A nanobody against a BamE domain protein, one mutant at a time

The starting design is a 123-residue nanobody that sits across the beta strands of its target, an outer membrane protein assembly factor BamE domain-containing protein from Betaproteobacteria. All the structures and outcomes here are computed predictions, and none comes from an experiment.

The target sequence is: MRPCTAAATLLATLLLLACSKLTPENYDKLRMGMSYAQVKAILGDPAGCSDLLTVKTCTWGDEKRYISVNFVADQVLLFNSSNLR

The starting nanobody is: QLQLVETGGGLVKPGGSLRLSCVVSGFTVSSYAMAWVRQAPGKELEWVSTINQGGGRTYYEDSVRGRFTISTDNAKNTLYLQMSSLKPEDTAVYYCARFRPPPPFSGAPFDPWGQGTQVTVSS

Predicted complex (target, then binder):
């Protein structure tokens, strides 16, 4: 069950962010070559990013349920996910 | 077992050219994103160039763009770095490396690595 009922029940205030953008549908929108800004438009703000050897790796979600994306020169190279269903 | 073996390094004068080779065994080079990374004496590792799986996109660190070209020869299972217009600042040990699937949060982006080949650019 997807627990985004809070967004549906609080239509009076549009300031609530979506409960989760970590969905298989959004993951399937990711493409090699996208910029960080384009990925952020799909997934929102990441939980965190790290830079190592000029490879930027950003993660949405937590260690068990996540989408993780590598960027090289501000372009998506690889992405991976876990437990989106 | 996975193995990456770099060759082609050597001593060259400024302005010269070298082609580095990385012969891969244990996996298919075109099935993974691959990189060249270098380390100058006393300095940290520095990413140089990446080619994506399948070879359709290439990426370069700013100081080497226009001078270095990354490529693969899938029949020989080999990754190359063609270096031209070499400068003393390019002196380093050059490693080839394979990207791993991105882990969540922090994690080393490469596994495995080669043993490296020395490039020395000196007048």
């Amino acid at each position: 069950m997807r627990p985004c009922t809070a967004a549906a029940t609080l239509l009076a205030t549009l300031l609530l962010l979506a409960c989760s953008k970590l969905t298989p549908e959004n993951y399937d929108k990711l493409r090699m070559g996208m910029s960080y800004a384009q990925v952020k438009a799909i997934l929102g703000d990441p939980a965190g990013c790290s830079d190592l050897l000029t490879v930027k790796t950003c993660t949405w979600g937590d260690e068990k349920r996540y989408i993780s994306v590598n960027f090289v020169a501000d372009q998506v190279l690889l992405f991976n996910s876990s437990n989106l269903r | 077992q996975l193995q990456l073996v770099e060759t082609g390094g050597g001593l060259v004068k400024p302005g010269g050219s070298l082609r580095l080779s990385c012969v891969v065994s244990g996996f298919t080079v075109s099935s993974y994103a691959m990189a060249w990374v270098r380390q100058a004496p006393g300095k940290e590792l520095e990413w140089v160039s990446t080619i994506n799986q399948g070879g359709g996109r290439t990426y370069y660190e700013d100081s080497v763009r226009g001078r270095f070209t990354i490529s693969t020869d899938n029949a020989k299972n080999t990754l190359y770095l063609q270096m031209s217009s070499l400068k003393p600042e390019d002196t380093a040990v050059y490693y080839c490396a394979r990207f791993r699937p991105p882990p969540p949060f922090s994690g080393a982006p490469f596994d495995p690595w080669g043993q490296g080949t020395q490039v020395t650019v000196s007048s």

Numbering runs sequentially along each chain, without an antibody scheme. The nanobody's CDR3 loop supplies much of the interface. Its Phe99 rests on a hydrophobic patch formed by target Val55, Val72, Leu77 and Leu78, its Pro102 lies across the strands nearby, and its Phe105 reaches the target loop carrying Asp62 and Glu63. Binder Pro109, Phe110, Leu45 and Trp113 gather around target Leu53, while CDR2 meets target Met32. Each mutant is compared with the parent, meaning the best design so far, and every replacement is in the nanobody.

What does Phe105Tyr do in CDR3? Prediction: it is expected to hurt badly. Phe105 touches target Ala47, Thr59, Asp62 and Glu63, with backbone hydrogen bonds to Ser50 and Thr59. Tyrosine adds only a hydroxyl, yet the mutant has no reliable placement on the target. There may be little room for a polar tip on this ring.

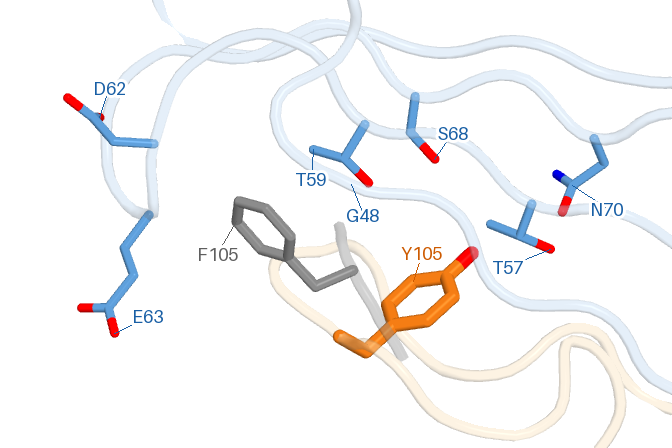
Phe105Tyr near target Thr59, Asp62 and Glu63, with the old side chain in gray, the new one in orange and target residues in blue. Only one of the repeated predictions is pictured each time, with dashes for its possible hydrogen bonds; only those that persist from model to model count as bonds in the text.

What about Phe105Gly, which removes the side chain? Prediction: binding is expected to be much weaker. No dependable bound arrangement emerges. Glycine gives up the ring and makes the backbone more flexible, and either could unsettle this part of CDR3.

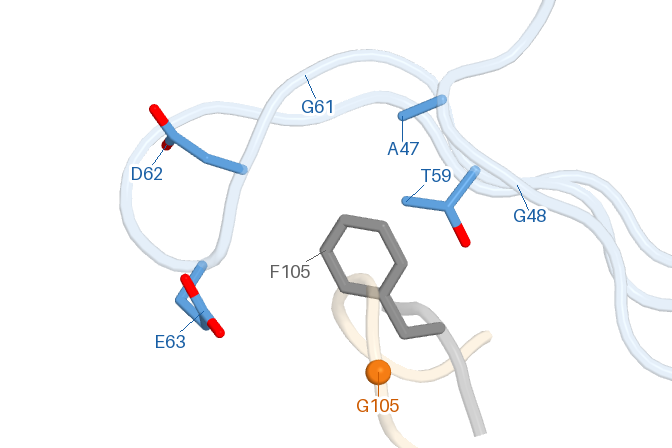
Phe105Gly beside target Ala47, Thr59, Asp62 and Glu63.

How does Phe105Gln fare? Prediction: this too is expected to hurt a great deal. Glutamine could in principle hydrogen bond to the polar target residues nearby, but the complex is too uncertain to read. In this parent, the site seems to prefer a plain nonpolar ring.

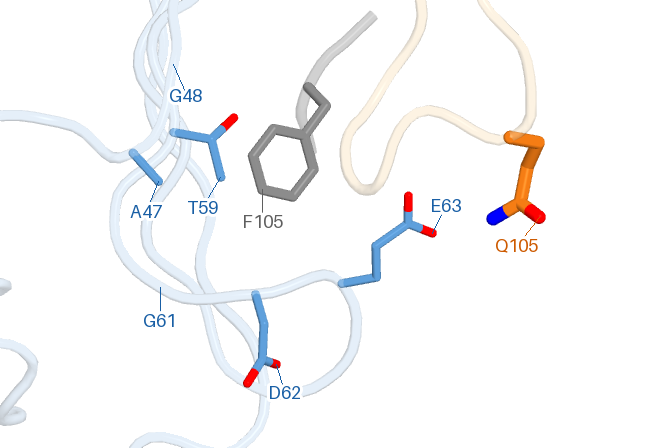
Phe105Gln laid onto the parent's pose, near target Ala47, Thr59, Asp62 and Glu63.

What happens with Asn52Asp + Arg57Ile in CDR2? Prediction: computed binding is about the same, and the parent stays. Both new side chains still touch target Met32, although position 57 loses target Gly33. The pair removes a positive charge and adds a negative one, which suggests that charge matters little here, unless the effects cancel.

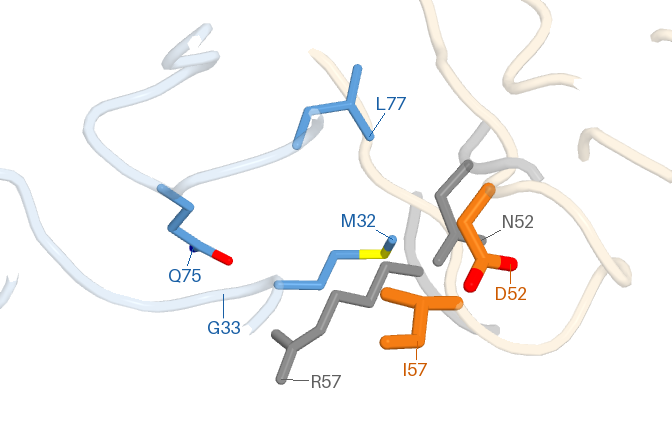
Asn52Asp + Arg57Ile with target Met32, Gly33, Gln75 and Leu77.

What does Phe99Arg do near the start of CDR3? Prediction: it is expected to hurt severely. The parent's ring lies against target Val55, Val72, Leu77 and Leu78, whereas the mutant cannot be placed with confidence. Burying a charge among those nonpolar side chains is probably costly.

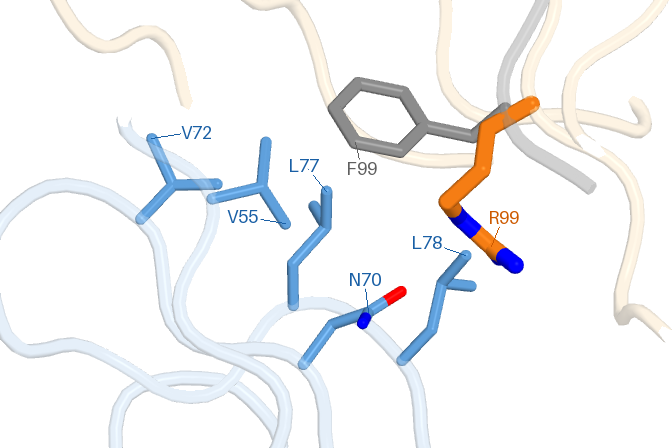
Phe99Arg laid onto the parent's pose, facing target Val55, Val72, Leu77 and Leu78.

And Pro104Arg, further along the loop? Prediction: modelled binding is far weaker. Pro104 leans on target Tyr66, a common pairing of proline with an aromatic ring. The mutant offers no trustworthy contacts to compare, but arginine may sacrifice both that fit and the loop's stiffness.

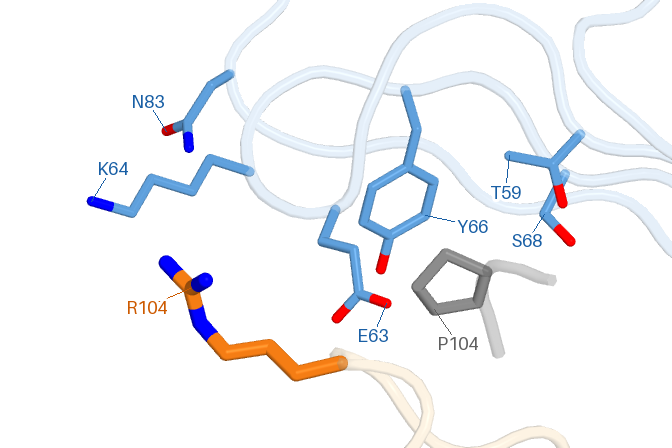
Pro104Arg laid onto the parent's pose, near target Glu63, Lys64 and Tyr66.

How does the larger ring of Phe99Trp compare? Prediction: binding is expected to be weaker. Tryptophan keeps an aromatic face for the target's valines and leucines, yet the nanobody's position becomes uncertain. The space that holds phenylalanine may not suit a broader ring.

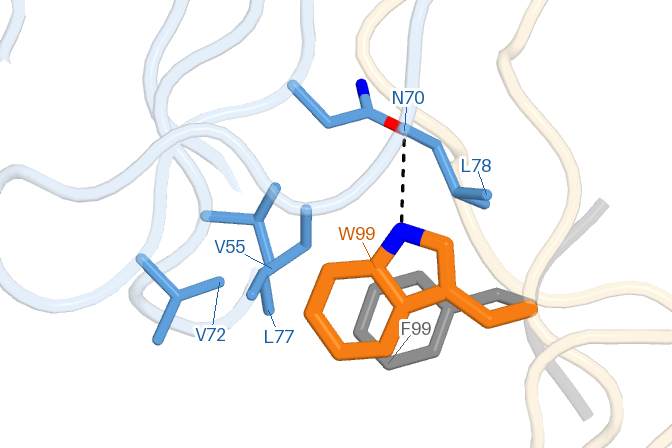
Phe99Trp among target Val55, Val72, Leu77 and Leu78.

What follows from Pro102Thr in CDR3? Prediction: it is expected to hurt. Pro102 nestles against target Ser68, Asn70, Leu78, Phe79 and Asn80, and makes a backbone hydrogen bond to Asn80. Threonine is similar in size but does not lock the backbone, which may be why no clear binding mode appears.

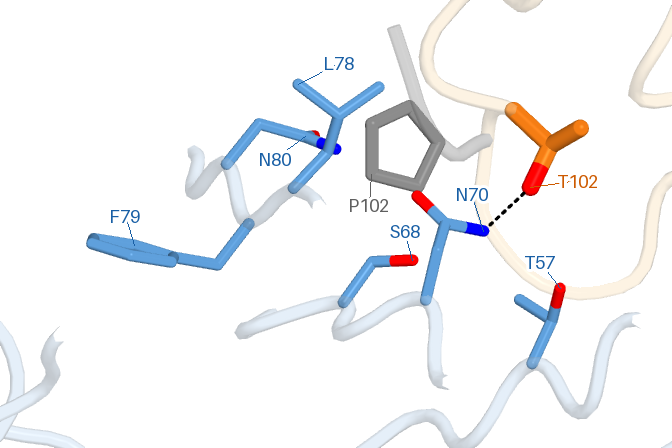
Pro102Thr with target Ser68, Asn70, Leu78, Phe79 and Asn80.

What does Arg57Asn do in CDR2? Prediction: computed binding is essentially unchanged, so the replacement is not kept. Arginine touches target Met32 and Gly33, while the shorter asparagine makes no lasting contact. Those contacts apparently contribute little.

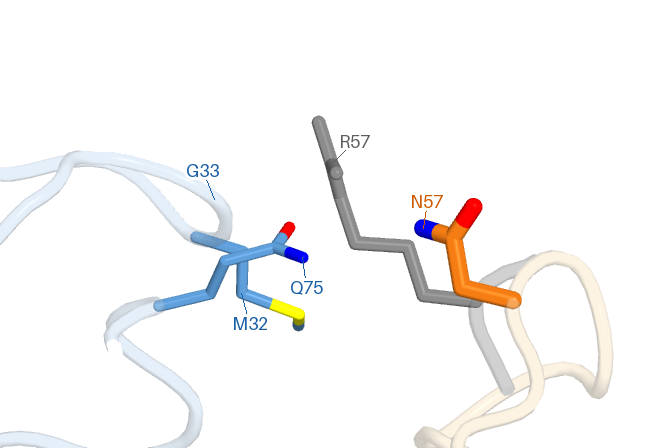
Arg57Asn near target Met32, Gly33 and Gln75.

What if the side chain at 99 shrinks, as in Phe99Ala? Prediction: modelled binding is weaker. The mutant has no reliable pose, and a methyl group presumably cannot cover the target's hydrophobic patch as the ring does.

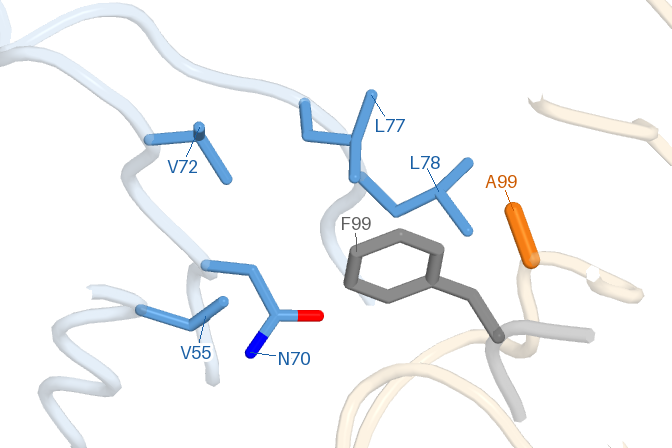
Phe99Ala opposite target Val55, Val72, Leu77 and Leu78.

How does Ser31Asn + Pro103Ser, spanning CDR1 and CDR3, turn out? Prediction: it is expected to help, and this mutant becomes the parent. Position 31 has no steady contact before or after. Position 103 trades a backbone hydrogen bond to target Ser68 for contact with Tyr66. Its neighbours shift too: binder Pro104 now meets target Thr59, while binder Phe105 lets go of target Ala47 and Thr59, including the hydrogen bond to the latter. The loop seems to settle differently, though this mutant alone cannot divide the credit between the replacements.

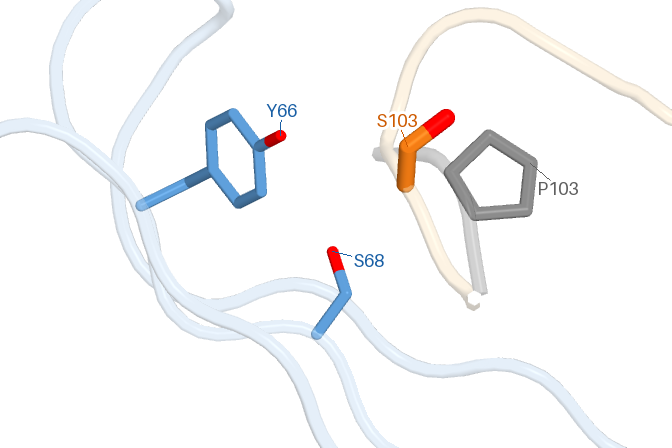
Pro103Ser beside target Tyr66 and Ser68.

What does Pro102Tyr do in this parent? Prediction: binding is expected to be far weaker. Pro102 has its earlier contacts and also touches target Val69, but with tyrosine the complex is no longer well defined. A bulky ring probably fits poorly where the loop runs so close to the strands.

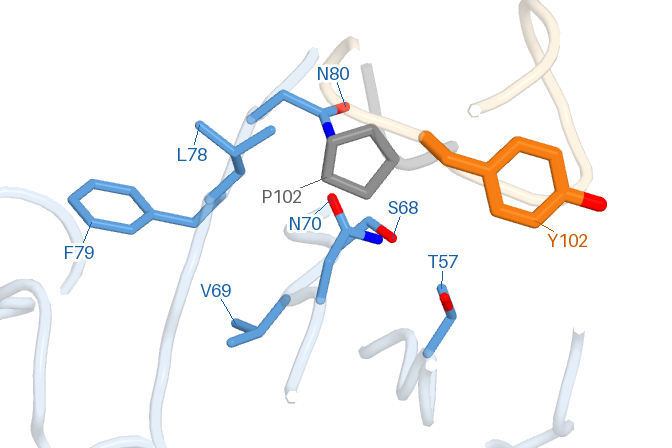
Pro102Tyr against target Ser68, Val69, Asn70, Leu78, Phe79 and Asn80.

What happens when Asn31Ser restores the original CDR1? Prediction: computed binding holds about level, and the parent keeps Asn31. Neither residue has a stable contact with the target. Since this mutant differs from the start only by Pro103Ser, that replacement appears to account for the earlier gain.

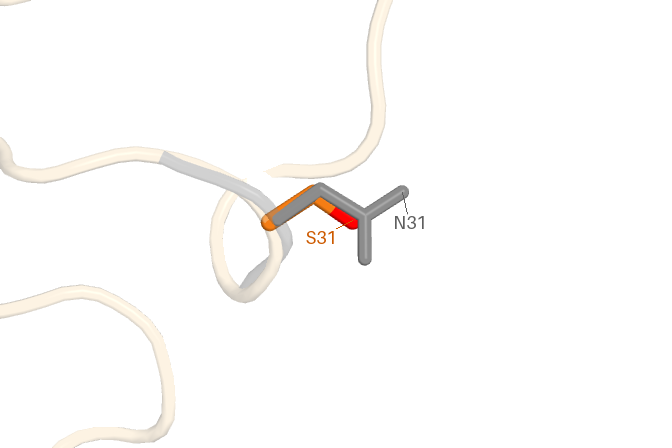
Asn31Ser, with no target residue close enough to be drawn.

How about Asn52Ser in CDR2? Prediction: modelled binding is stronger, and Ser52 is carried forward. Serine touches target Met32 just as asparagine does, and binder Trp47, in the framework, gains contact with target Thr54. The smaller side chain may let the nanobody seat a little differently, but the local contacts do not explain the gain.

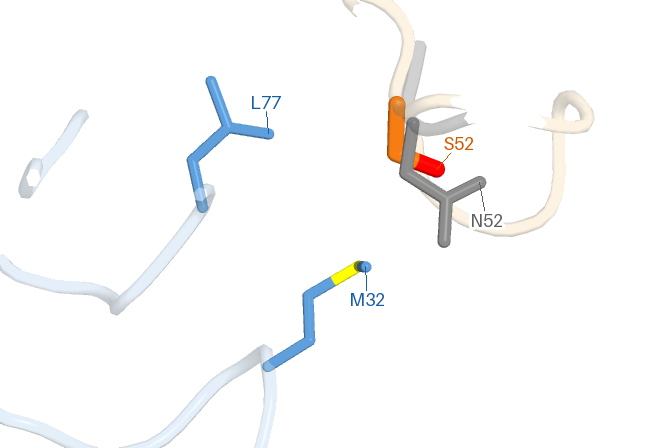
Asn52Ser next to target Met32 and Leu77.

What does Pro109Leu do toward the end of CDR3? Prediction: it is expected to help greatly, and the mutant becomes the parent. Proline touches target Leu52 and Val55, and leucine keeps both while also reaching Leu53. A longer nonpolar side chain plausibly fills this greasy corner more completely. Elsewhere, binder Pro101 meets target Asn80 and binder Phe105 meets target Tyr66, while binder Phe99 and Trp113 lose target Val72 and Leu53, respectively.

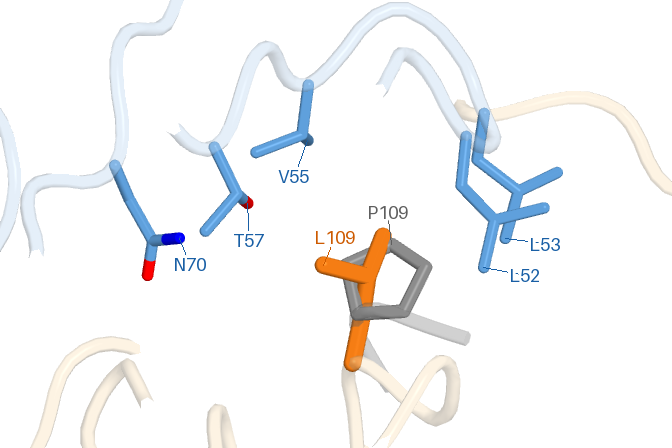
Pro109Leu with target Leu52, Leu53 and Val55.

How does Phe105Gly fare in the current parent? Prediction: computed binding is about the same, and Phe105 stays. The ring now touches only target Glu63 and Tyr66, and glycine makes no persistent contact. The same replacement is very costly in the starting design. The interface has probably come to depend less on this position, which shows why a result from one parent need not transfer to another.

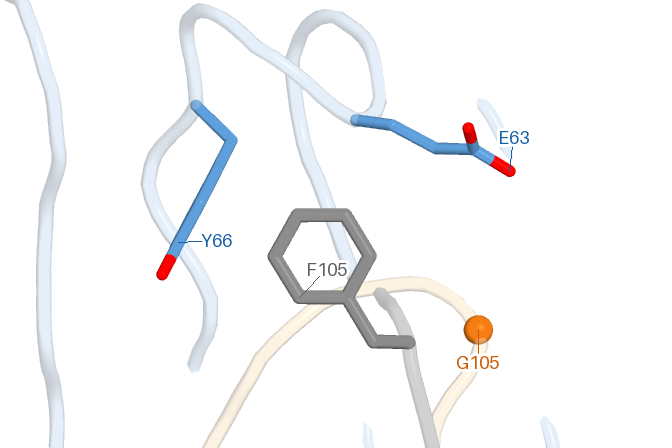
Phe105Gly near target Glu63 and Tyr66.

What comes of Pro102Asp? Prediction: it is expected to hurt heavily. Proline's broad contact with the strands and its backbone hydrogen bond disappear, leaving aspartate just grazing target Tyr66 and Asn80. Binder Pro101 and Ala33 also lose target Asn80 and Leu78, respectively, and new contacts elsewhere do not compensate. A carboxylate is likely hard to bury beside target Leu78 and Phe79.

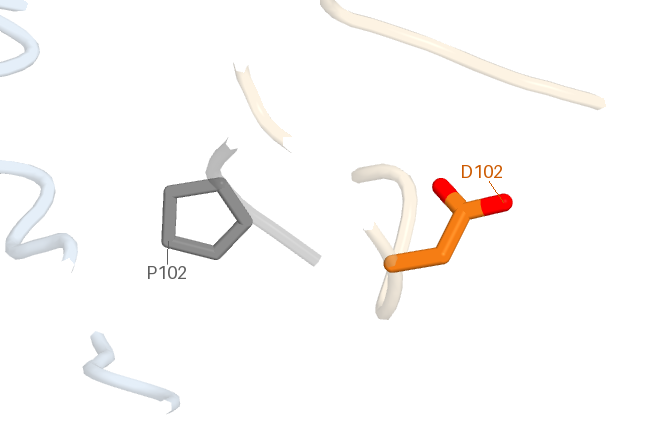
Pro102Asp with the parent laid onto the new pose, and no target residue close enough to be drawn.

What is the effect of Phe99Asn? Prediction: modelled binding is much weaker. Phenylalanine covers target Val55, Leu77 and Leu78, while asparagine reaches only Leu78. Target Leu77 also loses binder Ala33, though it gains binder Tyr59. A small polar amide seems a poor match for this hydrophobic surface.

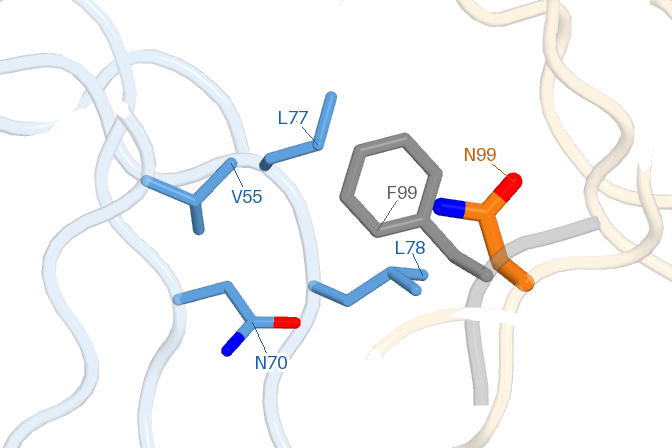
Phe99Asn facing target Val55, Leu77 and Leu78.

What does Phe99Tyr + Pro102Leu do? Prediction: the pair is expected to hurt a great deal. Both new residues keep the parent's contacts, including the backbone hydrogen bond to target Asn80, and binder Tyr59 adds contact with target Leu77 and a hydrogen bond to the backbone of Val76. However, binder Pro101, Ser103 and Pro104 lose target Asn80, Tyr66 and Thr59, respectively. The extra bulk may lift the middle of CDR3, but the loss cannot be assigned to either replacement alone.

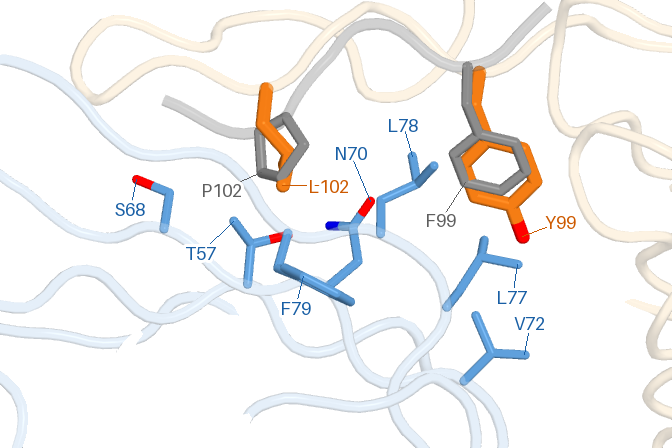
Phe99Tyr + Pro102Leu with target Ser68, Asn70, Leu77, Leu78 and Phe79.

The best design overall carries Ser31Asn + Asn52Ser + Pro103Ser + Pro109Leu. Its predicted binding is far stronger than that of the starting design, and its interface is modelled with confidence.

Its sequence is: QLQLVETGGGLVKPGGSLRLSCVVSGFTVSNYAMAWVRQAPGKELEWVSTISQGGGRTYYEDSVRGRFTISTDNAKNTLYLQMSSLKPEDTAVYYCARFRPPSPFSGALFDPWGQGTQVTVSS

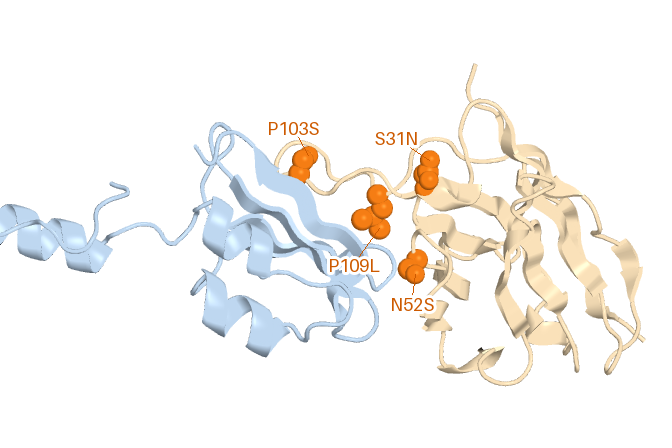
The whole final complex, with the target in pale blue, the binder in pale orange and the side chains that differ from the start as orange spheres.

For this target, the predictions favor a binder that covers the hydrophobic faces of the strands with nonpolar side chains of fitting size. That means phenylalanine at binder position 99 over target Val55, Leu77 and Leu78, and leucine at 109 against target Leu52, Leu53 and Val55. They also favor proline at 102, lying close to the strands with a backbone hydrogen bond to target Asn80. Near target Tyr66, serine is preferred to proline at binder position 103, and proline to arginine at 104. A small serine suits position 52, beside target Met32.

Binder positions 31 and 57 tolerate the replacements tried. Position 105 needs its phenylalanine in the starting design but can do without a side chain in the final one. The predictions argue against charged, polar, smaller or larger side chains at 99, and against giving up the proline at 102, especially for something bulky or charged.